A glutamine stands midway along the binding site of this target, a DUF3077 domain-containing protein from Pseudomonas, its polar amide surrounded by a helical surface rich in alanine and leucine.

Target sequence: MTTLHNCKTLGITSFARCGDGSHTLFLVNSNVPADAALEYAAMLQASVNQALLEAVEGDSVAALLWPALYLGEMAKAVIEDLAEGAKATG

Starting minibinder, 74 residues: SKRRLRRLARFNKDPTEYLKEIAESDATQEELIELAELFLDAYDNGIRDEAEQAEFIRDVNRVLDRIRRREAAQ

Co-folded model of the target and the binder:
Amino acid sequence: MTTLHNCKTLGITSFARCGDGSHTLFLVNSNVPADAALEYAAMLQASVNQALLEAVEGDSVAALLWPALYLGEMAKAVIEDLAEGAKATG
Amino acid sequence: SKRRLRRLARFNKDPTEYLKEIAESDATQEELIELAELFLDAYDNGIRDEAEQAEFIRDVNRVLDRIRRREAAQ
Repeated sequence: MTTLHNCKTLGITSFARCGDGSHTLFLVNSNVPADAALEYAAMLQASVNQALLEAVEGDSVAALLWPALYLGEMAKAVIEDLAEGAKATG
Repeated sequence: SKRRLRRLARFNKDPTEYLKEIAESDATQEELIELAELFLDAYDNGIRDEAEQAEFIRDVNRVLDRIRRREAAQ
């Protein structure tokens, strides 16, 4: 039986588009165990939530939205690469 | 505007807790893929209102409830 404990990131998902949009700066690292990658994605998502709450309570909404966007992009990339890794395992 | 941001922060709380639960679970490979695809749909299409949020929650919990029942039977 194959569970998430046998799944790892594949290392093919890039993110952080730059220049004219045809390039990306970062690649999800390969072979990260699924539980570790998911735990990190959860921490990224918690940081997004915290940034949004602080934007609501403060006066610097624009200053907090960009970090929230970047952290969300990272979480998405991790989950995407893990899905690809899980598919490759099977 | 601040009301919208507060609502958005509440919508994002559920993904955080789900990801923690999945990470600690014995989900099968197929369950991991199914859950990941639900999150990716949400990231790509957005959750724009409470109906879309309720659908996301129902879909994720359908898979998680199967895992929870399996683990409880061990």

The binder's first helix runs past that glutamine, Q45, from target V56 to L38. A loop then follows the target's N-terminus, and the second helix returns along target K87 to K76. Each candidate makes one or more swaps in the parent sequence, the best design so far. All structures and binding effects here are computed, and only experiments could confirm them.

We begin with Y43M in the second helix, where the tyrosine hydrogen-bonds to target Q45 and leans on K76 and I79. The binder bearing Y43M is predicted to perform like the parent sequence, which stays. Methionine keeps both packing contacts, so the lost hydrogen bond seems dispensable.

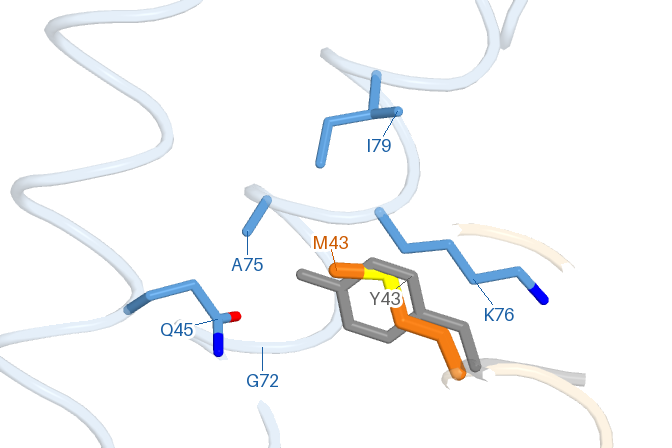
Y43M near target Q45, K76 and I79, with the old side chain gray, the new one orange and target residues blue. These views use one predicted model apiece and draw its polar contacts as dashes; only those that persist from model to model count as bonds in the text.

L5V+N12Y+A23M alters the first helix, where L5 touches target V56 and V61, N12 hydrogen-bonds to target Q45, and A23 meets target L38. The variant's modelled grip loosens. Tyrosine spreads over target Q45, V48, N49 and L52 without the hydrogen bond, methionine adds target D35 and E39, and valine trades target V61 for L52. Binder K2 and I22 lose contacts, so the added bulk may unseat the helix.

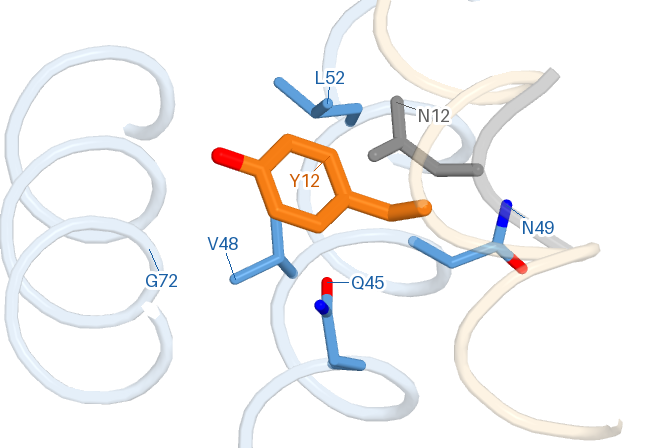
N12Y among target Q45, V48, N49 and L52.

F11L changes a first-helix residue with no lasting target contact. In this mutant, predicted binding is preserved. Leucine also stays clear of the target, and the loss of binder N12's hydrogen bond to target Q45 has no evident cost.

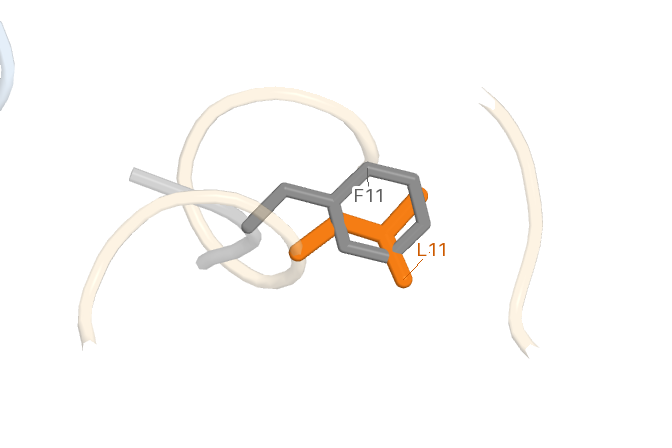
F11L, with no target residue near enough to draw.

T16A removes a first-helix threonine that rests on target A46 and hydrogen-bonds to its backbone. With alanine introduced, the modelled complex is about as tight as before. Alanine fits against target Q45 and A46, suggesting that the hydroxyl adds little. The starting design remains the parent sequence.

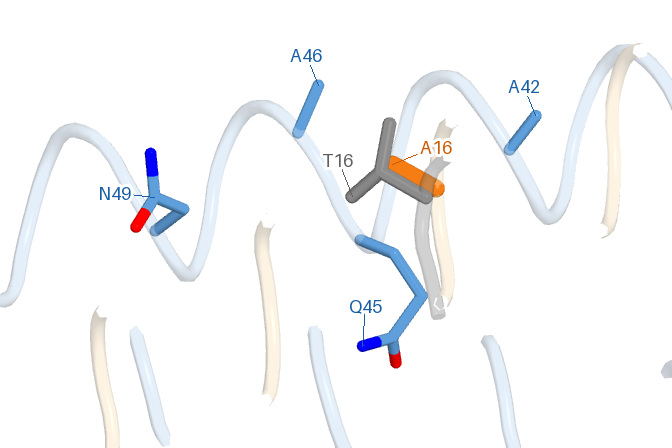
T16A facing target A42, Q45, A46 and N49.

In E24R+Q29R+Y43M, the methionine swap returns alongside changes to E24, which has no stable partner, and Q29, which opens the second helix against target T2, C7 and A86. Computed affinity stands above that of the parent sequence, and all three swaps carry forward. R24 forms a salt bridge with target E39, while R29 keeps the glutamine's contacts and extends to target T89 and G90. Since Y43M alone was neutral, the arginines are the likelier contributors, though neither is isolated.

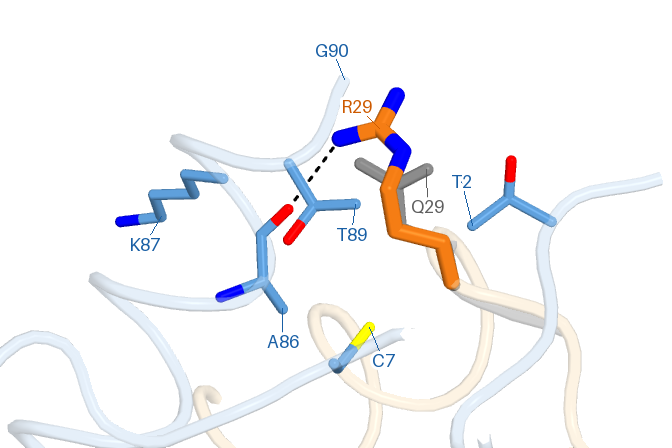
Q29R among target T2, C7, A86, T89 and G90.

A9V+I33T+D44E replaces an alanine on target L53, an isoleucine on target A86 and K87, and an aspartate paired with target K76. Modelled in complex, this variant seems a weaker binder. Valine adds target L52 and glutamate keeps the salt bridge, but threonine gives up target A86 and binder L32 leaves target L82. Poorer packing under the second helix is one plausible cause.

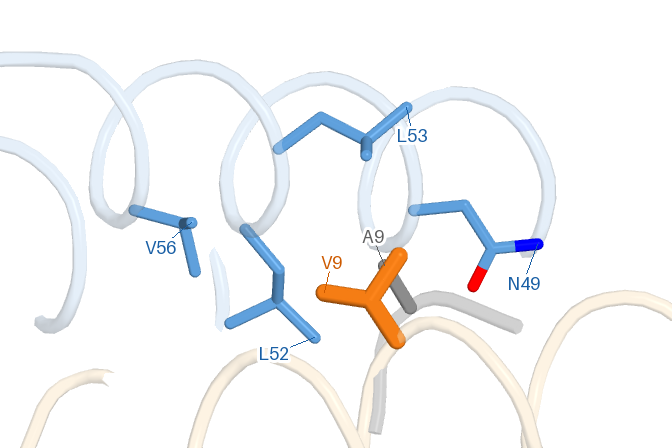
A9V beside target N49, L52, L53 and V56.

P15I replaces a first-helix proline that only grazes target Q45. The resulting binder is predicted to outperform the parent sequence and takes its place. Isoleucine settles on target Q45, while binder N12 regains its hydrogen bond there and reaches target V48. Proline lacks a backbone amide hydrogen, so removing it may also steady the helix.

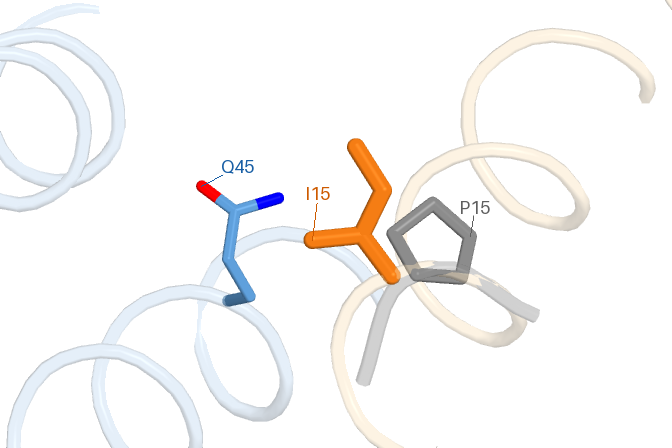
P15I next to target Q45.

K2V+N12L+A27L changes three hydrogen-bonding residues: K2 engages the backbone of target V56 and G58, N12 engages target Q45, and the loop's A27 pairs backbones with target L4. The predicted grip loosens sharply. The loop pairing survives, but V2 and L12 only skim the target, and binder R24 loses its salt bridge. Greasy side chains cannot replace the polar contacts at positions 2 and 12, which may account for part of the drop.

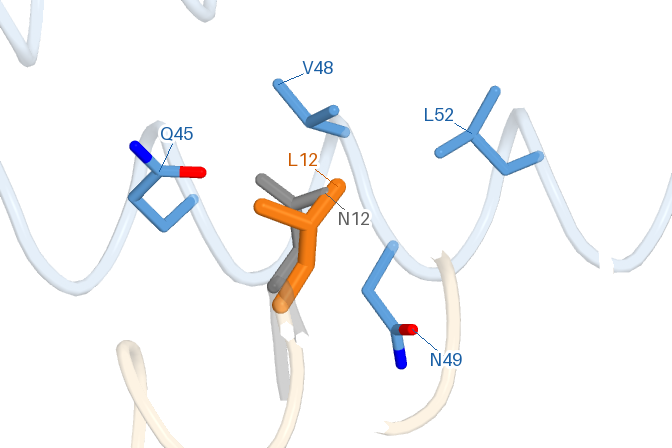
N12L near target Q45, V48, N49 and L52.

K13Q+T28S+D44E involves a first-helix lysine brushing target N49, a loop threonine on target M1, and the aspartate at target K76. The mutant's computed binding is maintained, and the parent sequence stays. Q13 remains marginal, S28 loses target M1, E44 forms no salt bridge, and binder M43 picks up target Q45. Neither lost contact looks essential.

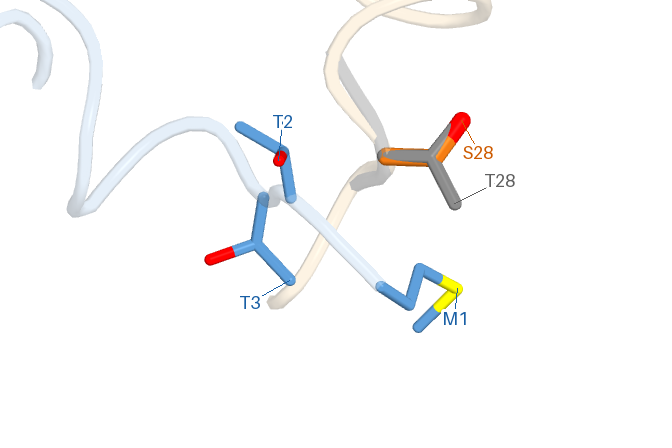
T28S alongside target M1, T2 and T3.

R6E+R24A+D44N swaps an arginine lying on target V56 and the residues that form salt bridges with target E39 and K76. With these introduced, the complex is expected to be no tighter or weaker, and the swaps are not kept. E6 still lies on target V56, N44 hydrogen-bonds to target K76, and A24 has no partner. Both bridges appear expendable in this combination.

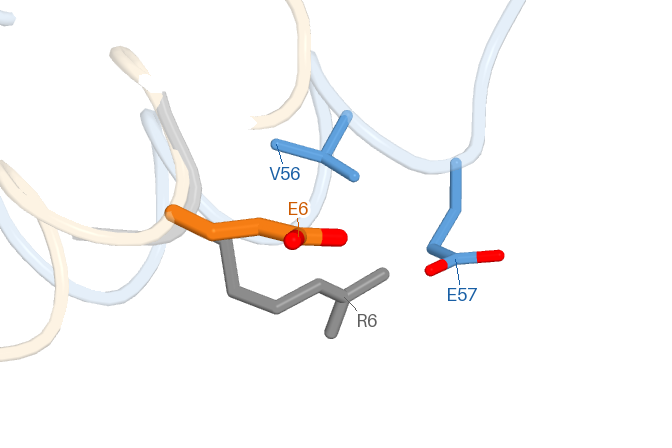
R6E beside target V56 and E57.

K2Q+R24K+R29D changes the lysine bonded to the backbone of target V56 and G58, the arginine at target E39, and the arginine spanning both target termini. Predicted affinity falls below that of the parent sequence. Q2 loses its hydrogen bonds and K24 makes no bridge. D29 holds target A86 and T89 but releases T2, C7 and G90, and nearby contacts with target L4 and H5 go too. Aspartate may be too short to link the termini.

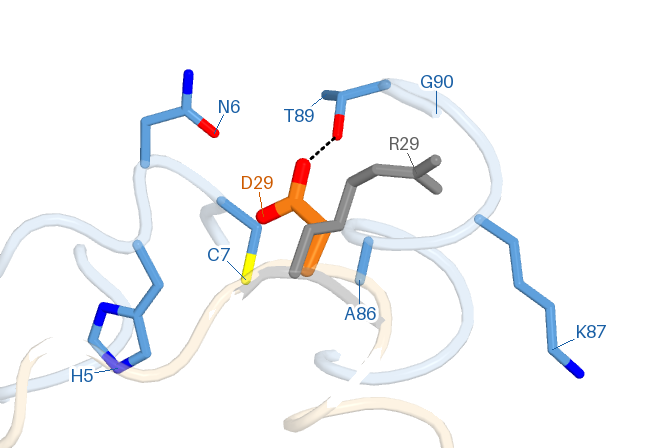
R29D among target H5, C7, A86, T89 and G90.

N12Q+R24E+R29Q replaces the same two arginines and lengthens the asparagine bonded to target Q45. In the modelled complex, this variant appears to bind more weakly. Q12 reproduces the asparagine's contacts, but Q29 falls short of target T89 and G90, and E24 cannot pair with target E39. Lost reach or less favorable charge could be responsible.

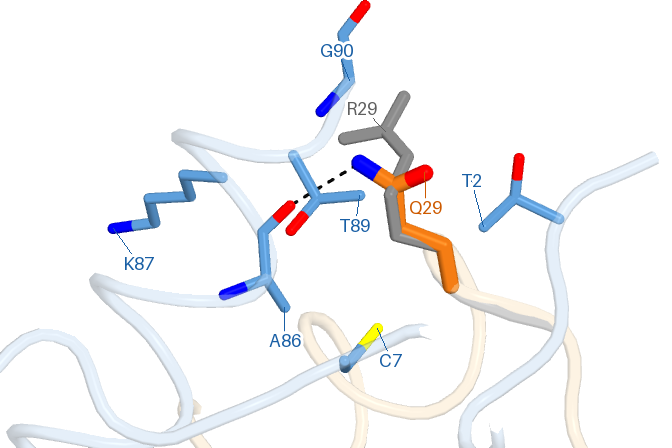
R29Q among target T2, C7, A86, T89 and G90.

K13R exchanges the lysine at the fringe of target N49 for another base. This binder is predicted to match the parent sequence, which is retained. Arginine makes the same glancing contact, so its larger head apparently finds nothing to use.

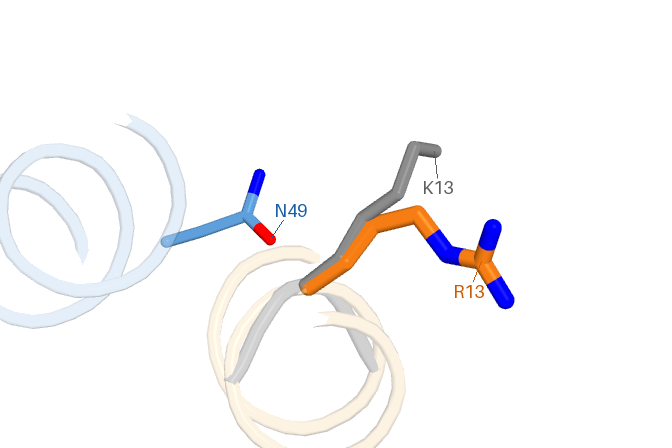
K13R near target N49.

R6L+I15E+T16I alters first-helix residues resting on target V56, on Q45, and on A42 and A46, respectively. The computed grip slackens. Leucine keeps target V56, but glutamate leaves target Q45, and I16 sits on target Q45 and A46 without threonine's hydrogen bond. Binder N12 also loses target Q45 and V48. Charge at position 15, bulk at 16, or both may disturb this close fit.

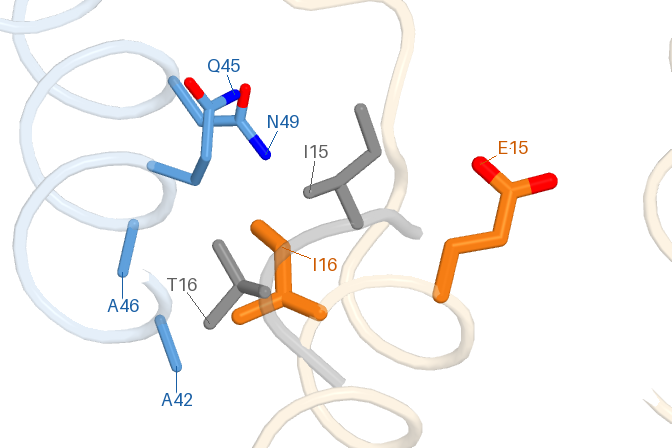
I15E+T16I facing target A42, Q45, A46 and N49.

R29K replaces only the arginine that touches target T2, C7, A86, T89 and G90. Predicted binding is preserved in this mutant, and arginine stays. Lysine packs less widely, yet holds target T2 and hydrogen-bonds to the T89 backbone. A long, positive side chain reaching both termini seems sufficient.

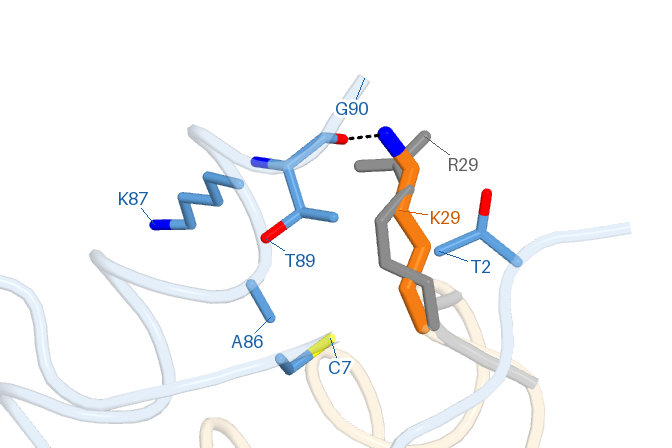
R29K with target T2, C7, A86, T89 and G90.

T16I+I33K+M43L changes the threonine on target A42 and A46, the isoleucine on target A86 and K87, and the methionine on target K76 and I79. With these swaps, the modelled complex is far weaker. Each position sheds a nonpolar partner, target A42, A86 and I79 in turn, and binder N12 again loses target Q45 and V48. Disturbing both helices at once may explain the size of the loss.

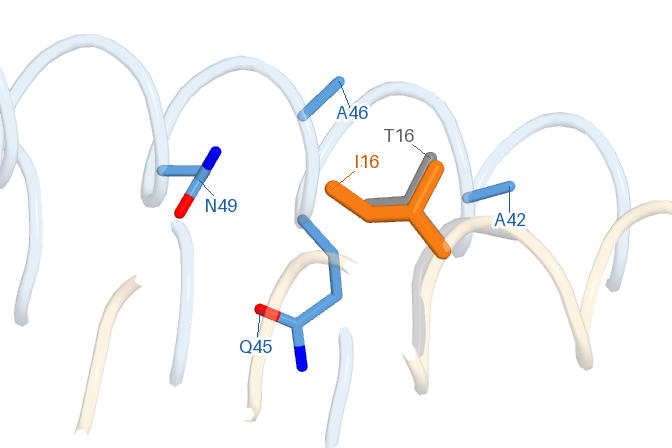
T16I opposite target A42, Q45, A46 and N49.

I15T+T16A+F39I changes the isoleucine on target Q45, that same threonine, and a second-helix phenylalanine that by now has no stable target contact. Predicted affinity rises above that of the parent sequence, and all three swaps are adopted. T15 keeps target Q45, A16 nestles among target A42, Q45 and A46, and I39 just brushes target I79. Binder A9 and K13 now pack against target N49, and binder A23 against target D35. Smaller side chains may let the helix sit closer, although T16A alone was neutral in the starting design.

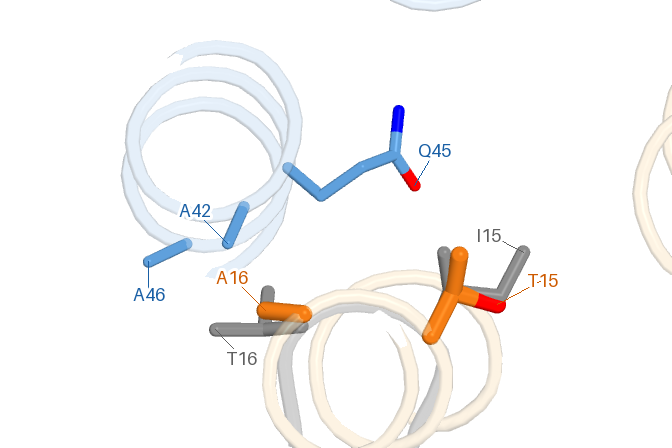
I15T+T16A beside target A42, Q45 and A46.

L8V shortens a first-helix leucine lying against target L52. Modelled with the target, the variant seems no different as a binder, so leucine remains. Valine still reaches target L52, which apparently suffices even though binder N12 loses its hydrogen bond.

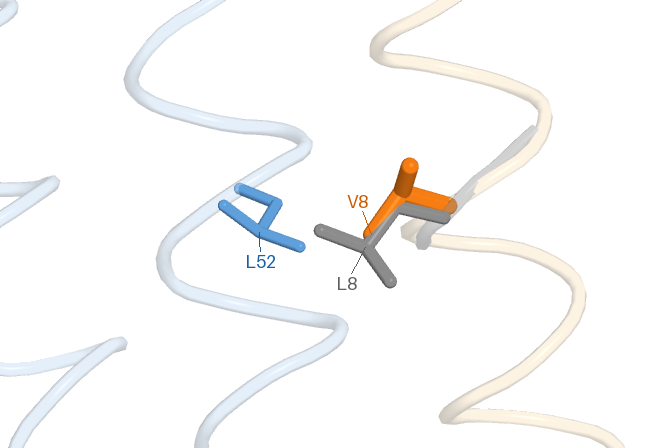
L8V next to target L52.

K13T+R29S+I33N puts small polar residues in place of the lysine on target N49, the arginine between the termini, and the isoleucine on target A86 and K87. This binder is predicted to underperform the parent sequence. T13 hydrogen-bonds to target N49 and N33 to the target A83 backbone, but S29 retains only target T2, and binder E37 loses target K87 and sits near the like-charged target E84. The new hydrogen bonds probably cannot repay the lost packing and charge pairing.

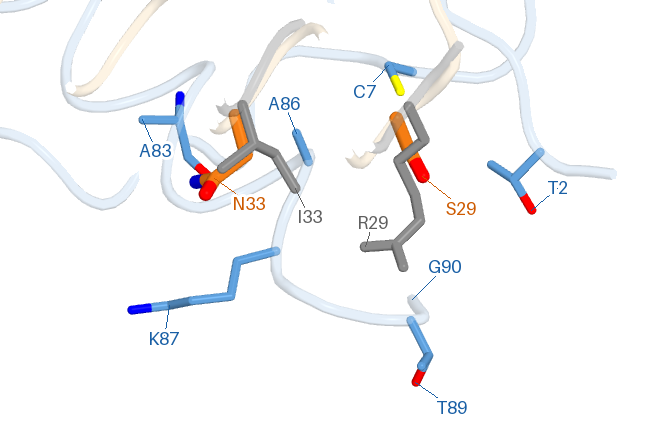
R29S+I33N near target T2, A83, A86, K87 and T89.

The best design is therefore the one reached with I15T+T16A+F39I. Relative to the start it carries P15T+T16A+E24R+Q29R+F39I+Y43M, and it is predicted to bind far better, with a confidently modelled interface.

Final sequence: SKRRLRRLARFNKDTAEYLKEIARSDATREELIELAELILDAMDNGIRDEAEQAEFIRDVNRVLDRIRRREAAQ

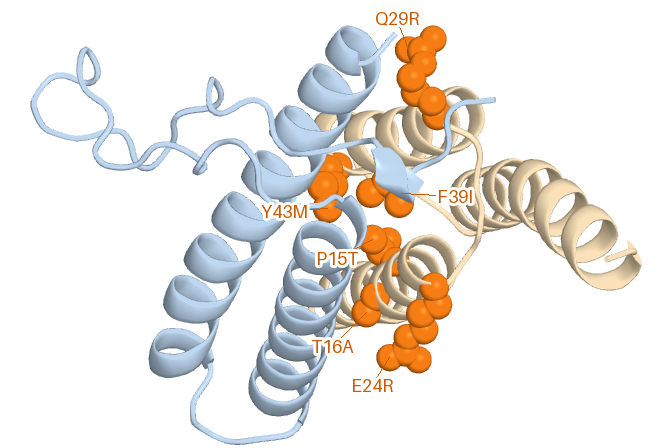
The final complex, with the target pale blue, the binder pale orange and side chains that differ from the start as orange spheres.

The predictions favor a first helix that lies snugly across target Q45, with threonine or isoleucine rather than proline at binder position 15, a small residue at 16, and asparagine retained at 12. Around this center, binder A9 sits on target L52 and L53, binder L19 and L40 cover target I79, and binder L32 fits among target L4, C7 and L82. These three binder leucines were never swapped, so their importance is inferred from structure alone, as is that of the loop's backbone pairing with target L4.

On the second helix, the predictions favor arginine or lysine at position 29 to span the target's termini, and isoleucine at 33 to cover target A86. Binder positions 8, 11 and 13 tolerate conservative swaps, 43 accepts tyrosine or methionine, and the salt bridges from 24 and 44 look optional. The choices to avoid, each seen only alongside other swaps, are loss of the lysine at 2, large hydrophobic residues at 12, glutamate at 15, isoleucine at 16, short or acidic residues at 29, and polar or charged ones at 33.